# Side-chain substitutions in a nanobody against a Glycomyces glycosyltransferase

The site on this family 1 glycosyltransferase from Glycomyces posed a mixed chemical problem: a binder had to satisfy exposed strand backbone, cover an alanine-rich helix and accommodate several charged side chains.

Target sequence: MTVLFVAPKSAWRRALAAETRAAADAGHRVRLLAEEHPDWELTPLDERVEVAWTGASEIRAPEPTFVAIVLRRIPLAILRRLGRGPLRGLPSWWRRTVLGPITRRRWPQTQALREAHRRAAVEAVLAEGDFDWLVLHEPQAVELSAAALPALLEARPDLVTTFSFETRAEAARA

Starting nanobody: EVQLVESGGGLVQAGGSLRLSCVASGIDLDSFYNAWYRQPPGNERDWVATISKRIAIYADSVKGRFTVSRDNAKNTLYLQMNSLEPEDTATYYCWDSNKSIWGQGTLVTVSS

All structures and binding outcomes here were computed, not measured. Numbering is sequential along each chain rather than by an antibody scheme, and every substituted residue belongs to the binder.

## Round 1: Glutamate, serine and tyrosine in place of Ser31, Asn98 and Ser100

Ser31's backbone hydrogen-bonded to target Arg31, and Asn98 bonded to the backbone of target Val51. Ser100 bonded to target Glu36 and touched Trp53. Against the starting design, the predicted advantage went to the variant, which became the current lead.

Tyr100 lay against target Glu36, Trp53 and Gly55 and hydrogen-bonded to Glu58. Glu31 kept the backbone bond but approached the like-charged target Glu50, while Ser98 made only glancing contact. Tyrosine's broader coverage may have outweighed these costs, although this round did not isolate it.

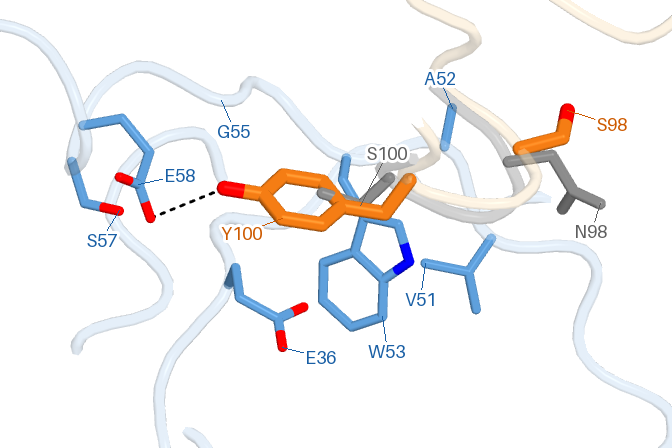
Tyrosine and serine in place of Ser100 and Asn98 near target Val51, Trp53 and Glu58, with old side chains gray, new ones orange and target residues blue. In every panel, a dashed line is a polar contact in that particular model; the text counts only contacts that most of the models share.

## Round 2: Serine, asparagine and tryptophan in place of Phe32, Ser97 and Tyr100

Phe32 nestled among target Arg31, Glu50, Val51, Ala52 and Val125. Ser97 paired backbones with target Trp53, which Tyr100 also touched. Our model estimated that the substitutions greatly diminished binding. No reliable pose emerged, leaving the responsible change unclear.

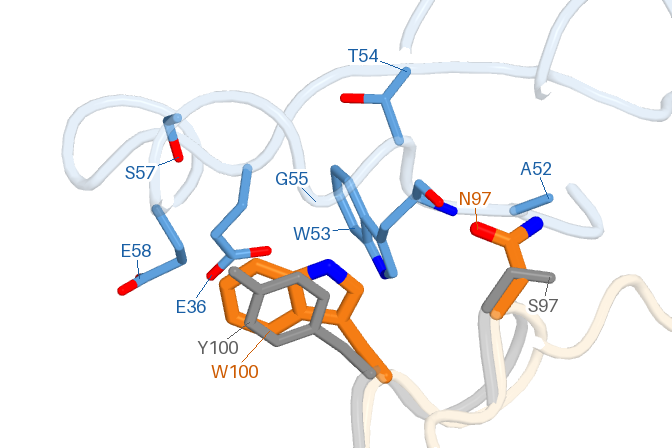
Tryptophan and asparagine in place of Tyr100 and Ser97, overlaid on the lead's pose near target Ala52, Trp53 and Glu58.

## Round 3: Isoleucine, phenylalanine and valine in place of Phe32, Tyr33 and Ile55

Phe32 and Tyr33, in CDR1, bridged the target's strands and helix, with Tyr33 hydrogen-bonding to the backbone of target Trp53. Ile55 touched target Glu123, Ala124 and Ala127. In this model, the substitutions appeared to leave the nanobody far worse at binding. It could not be placed confidently, so even conservative changes seemed disruptive in combination.

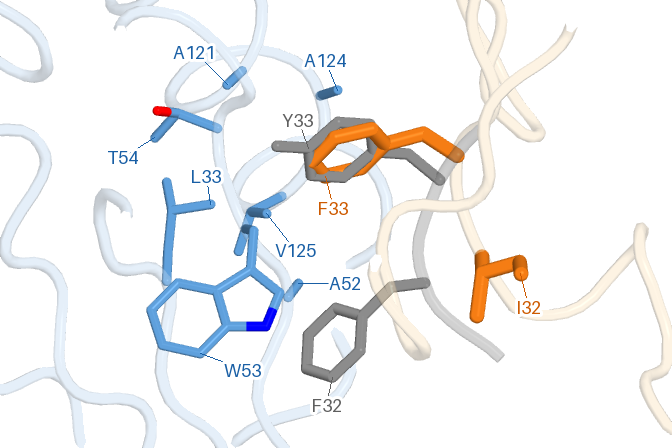
Phenylalanine and isoleucine in place of Tyr33 and Phe32, near target Leu33, Trp53 and Val125.

## Round 4: Alanine in place of Tyr100

Tyr100, in CDR3, contacted target Glu36, Trp53, Gly55 and Glu58. Alanine was expected to weaken binding. It reached only Trp53, suggesting that tyrosine's ring and hydrogen bond had contributed in round 1.

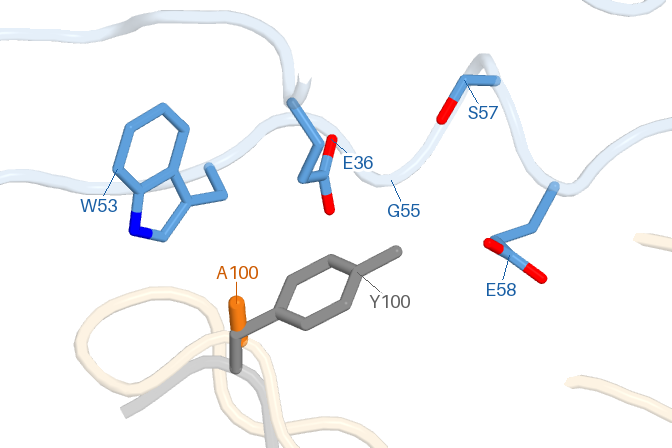
Alanine in place of Tyr100, near target Glu36, Trp53 and Glu58.

## Round 5: Lysine in place of Ile55

Ile55, in CDR2, rested on target Glu123, Ala124 and Ala127. Relative to the current lead, lysine's predicted effect was a large reduction in binding. It formed a salt bridge with Glu123 but left both alanines, and an exposed ion pair probably could not repay the lost nonpolar contact.

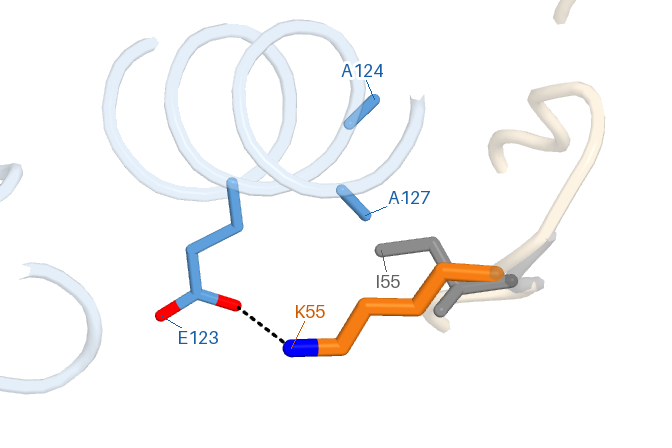
Lysine in place of Ile55, near target Glu123, Ala124 and Ala127.

## Round 6: Leucine, glutamine and phenylalanine in place of Phe32, Ser52 and Tyr100

Phe32 spanned target Val51 and Val125, Ser52 hydrogen-bonded to target Glu128 and the Ala124 backbone, and Tyr100 bonded to target Glu58. The computed advantage lay heavily with the current lead. Without a dependable pose, contacts could not explain the loss.

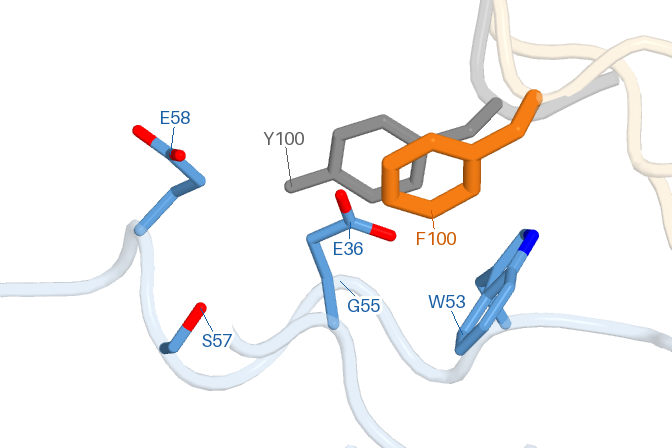
Phenylalanine in place of Tyr100, overlaid on the lead's pose near target Trp53 and Glu58.

## Round 7: Aspartate in place of Phe32

Phe32's target neighbors included Glu50, Val51 and Val125. Our model estimated that aspartate sharply diminished binding. No convincing pose remained, plausibly because a small anion replaced a nonpolar ring beside a glutamate.

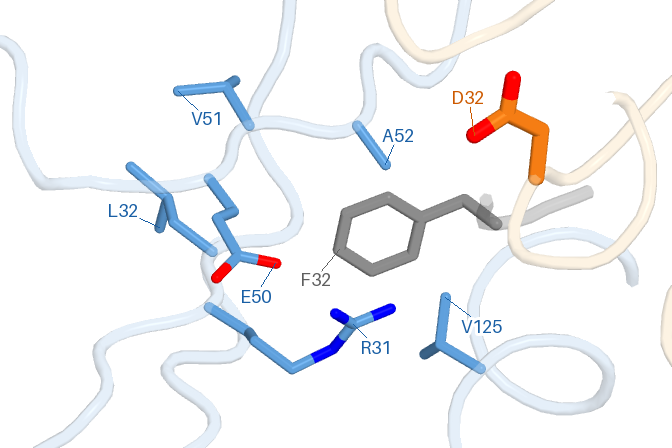
Aspartate in place of Phe32, overlaid on the lead's pose near target Glu50, Val51 and Val125.

## Round 8: Tyrosine in place of Ser97

Ser97, in CDR3, touched target Ala52 and shared a backbone hydrogen bond with Trp53. In this model, tyrosine appeared to make binding much worse. The variant's position was uncertain, but the closely paired backbones may have left no room for a ring.

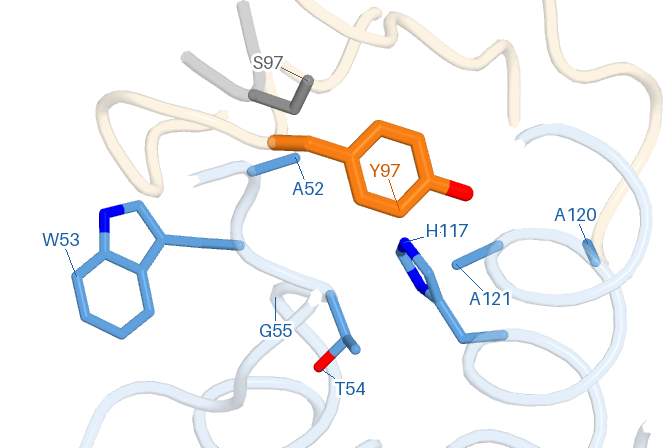
Tyrosine in place of Ser97, near target Ala52, Trp53 and His117.

## Round 9: Asparagine, isoleucine and valine in place of Tyr33, Thr50 and Ile57

Tyr33 contacted target Leu33, Trp53, Ala121, Ala124 and Val125. Thr50 grazed the target helix, and Ile57 touched target Ala120. Together, the substitutions were expected to weaken binding severely. No trustworthy pose resulted; losing the well-embedded tyrosine was a plausible but unisolated cause.

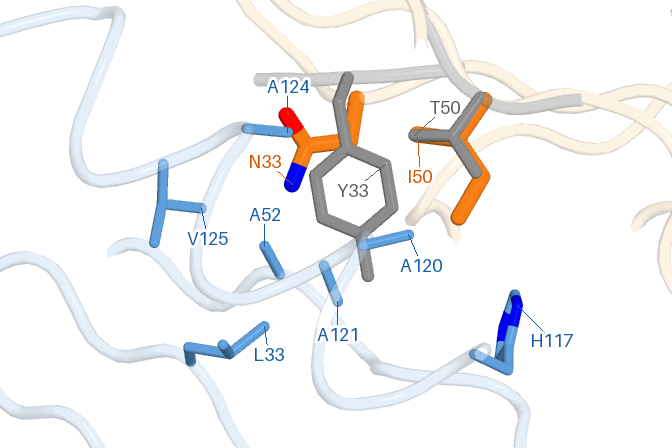
Asparagine and isoleucine in place of Tyr33 and Thr50, overlaid on the lead's pose near target Leu33, His117 and Ala124.

## Round 10: Isoleucine, threonine and aspartate in place of Phe32, Ser97 and Ser98

All three original residues met the target strand around Ala52, Ser98 only lightly. The variant's modelled effect was a steep reduction in binding. It lacked a credible pose, perhaps because branched side chains fitted poorly along the strand, though the effects were inseparable.

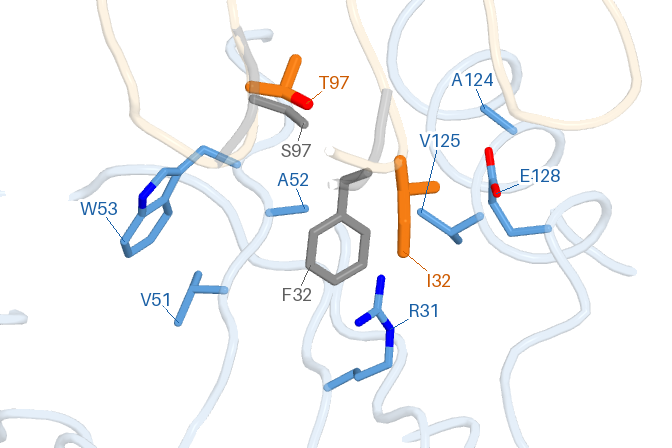
Isoleucine and threonine in place of Phe32 and Ser97, overlaid on the lead's pose near target Ala52, Trp53 and Val125.

## Round 11: Alanine, aspartate and proline in place of Arg54, Ser98 and Tyr100

Arg54 hydrogen-bonded to the backbone of target Ala127, Ser98 skimmed the target strand, and Tyr100 covered target Trp53. The predicted advantage went to the current lead by a wide margin. The pose was unresolved; lost contacts or proline's backbone constraint could have contributed.

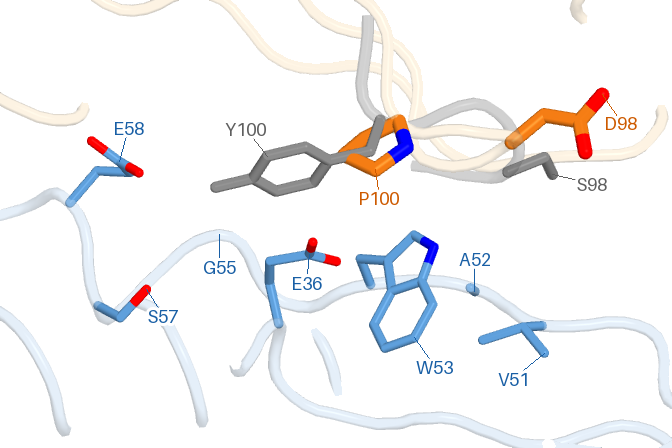
Proline and aspartate in place of Tyr100 and Ser98, overlaid on the lead's pose near target Val51, Trp53 and Glu58.

## Round 12: Aspartate in place of Ser97

Ser97 sat against target Ala52 and Trp53. Our model estimated that aspartate greatly diminished binding. As with tyrosine, no reliable pose emerged, suggesting a space too tight for larger side chains, with buried charge a possible added cost.

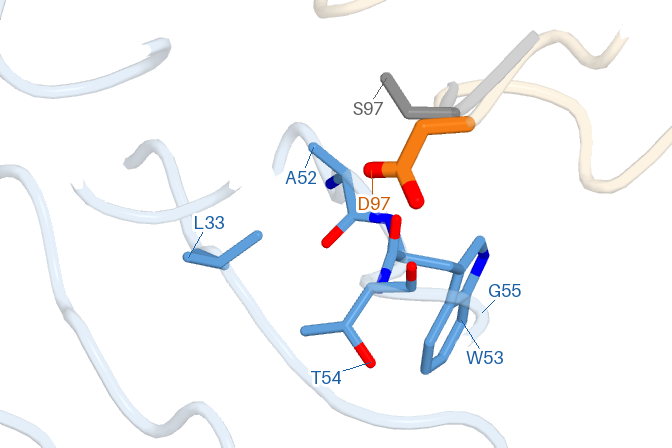
Aspartate in place of Ser97, overlaid on the lead's pose near target Leu33, Ala52 and Trp53.

## Round 13: Isoleucine in place of Thr50

Thr50, in CDR2, only brushed target His117, Ala120 and Ala124. In this model, isoleucine appeared to leave the nanobody better at binding, and the variant became the current lead.

Ile50 settled against target His117 and Ala120, probably filling a loosely packed space. Binder Lys53 and Arg54 gained contacts with target Glu128, as did binder Ile57 with target Glu123, while binder Ser52 released target Ala124. Isoleucine alone was therefore unlikely to explain round 9.

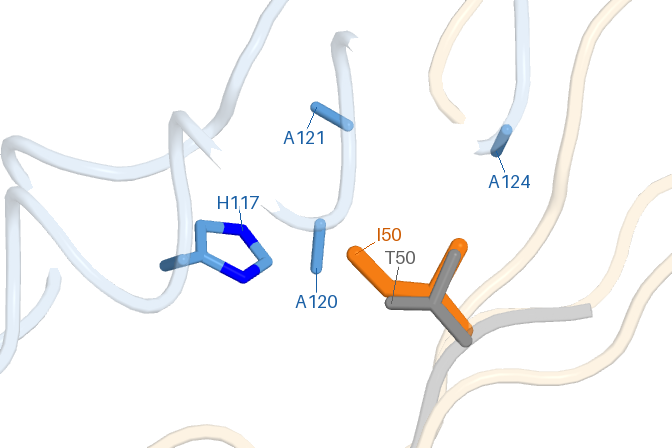
Isoleucine in place of Thr50, near target His117, Ala120 and Ala124.

## Round 14: Histidine in place of Phe32

Phe32 still lay between the target's strands and its Val125. Histidine was expected to weaken binding drastically. The variant had no dependable pose, suggesting that a smaller, polar ring could not stand in for phenylalanine.

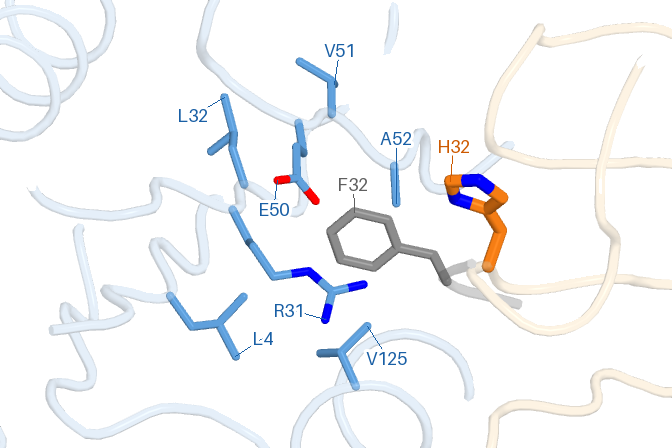
Histidine in place of Phe32, overlaid on the lead's pose near target Arg31, Val51 and Val125.

## Round 15: Serine in place of Asp28

Asp28, in CDR1, had no persistent target contact. The substitution did essentially nothing to predicted binding and was not carried forward. Serine also made no lasting contact, which likely explained the tie.

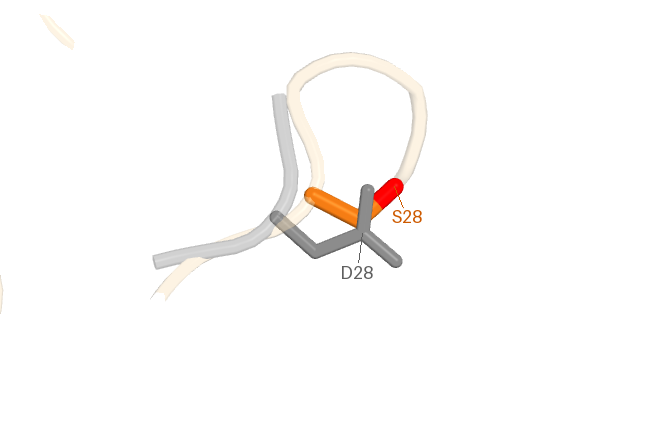
Serine in place of Asp28, with no target residue close enough to draw.

## Round 16: Tyrosine in place of Ile55

Ile55 now covered target Ala124 and Ala127. The computed advantage went strongly to the current lead. Tyrosine touched target Glu123 and Ala127 but missed Ala124. Binder Arg54 also lost target Glu128, and binder Arg45 lost its backbone bond to target Arg60. Like lysine, tyrosine seemed too long for this patch.

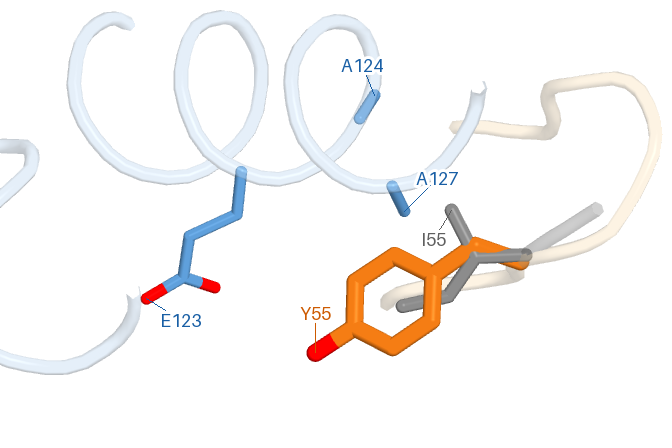
Tyrosine in place of Ile55, near target Glu123, Ala124 and Ala127.

## Round 17: Threonine in place of Glu31 and Ile50, alanine in place of Tyr100

Glu31's backbone bonded to target Arg31, Ile50 touched target His117 and Ala120, and Tyr100 hydrogen-bonded to target Glu36 and Glu58. Our model estimated that the substitutions diminished binding. Thr31 kept the backbone bond, but Thr50 scarcely reached the helix and Ala100 retained only target Trp53, consistent with rounds 13 and 4.

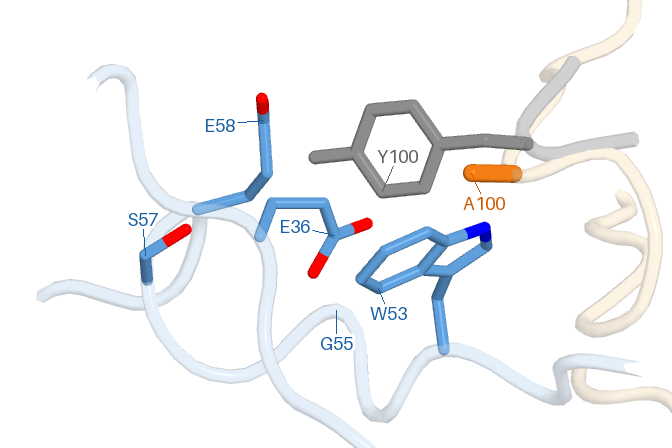
Alanine in place of Tyr100, beside target Glu36, Trp53 and Glu58.

## What the predictions favored

The best design carried Glu31, Ser98 and Tyr100 from round 1 and Ile50 from round 13. It was predicted to bind far better than the start, with a confidently modelled interface.

Final sequence: EVQLVESGGGLVQAGGSLRLSCVASGIDLDEFYNAWYRQPPGNERDWVAIISKRIAIYADSVKGRFTVSRDNAKNTLYLQMNSLEPEDTATYYCWDSSKYIWGQGTLVTVSS

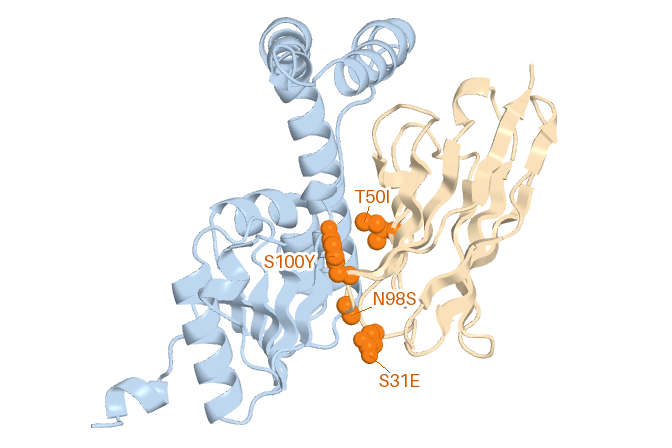
The final complex, with the target pale blue, the binder pale orange and side chains differing from the start as orange spheres.

Along the target's strands, the predictions favored a binder with a nonpolar phenylalanine ring at 32, a small serine at 97 and a tyrosine at 100 reaching the nearby glutamates. Against the alanine-rich helix, they favored compact, hydrophobic isoleucines at 50 and 55. Binder Tyr33, Tyr37, Trp47 and Trp95 also made broad contacts but were never tested individually, whereas position 28 tolerated serine. The changes to avoid were polar replacements at 32, bulk or charge at 97, truncation at 100, and long side chains at 55, even one offering a salt bridge.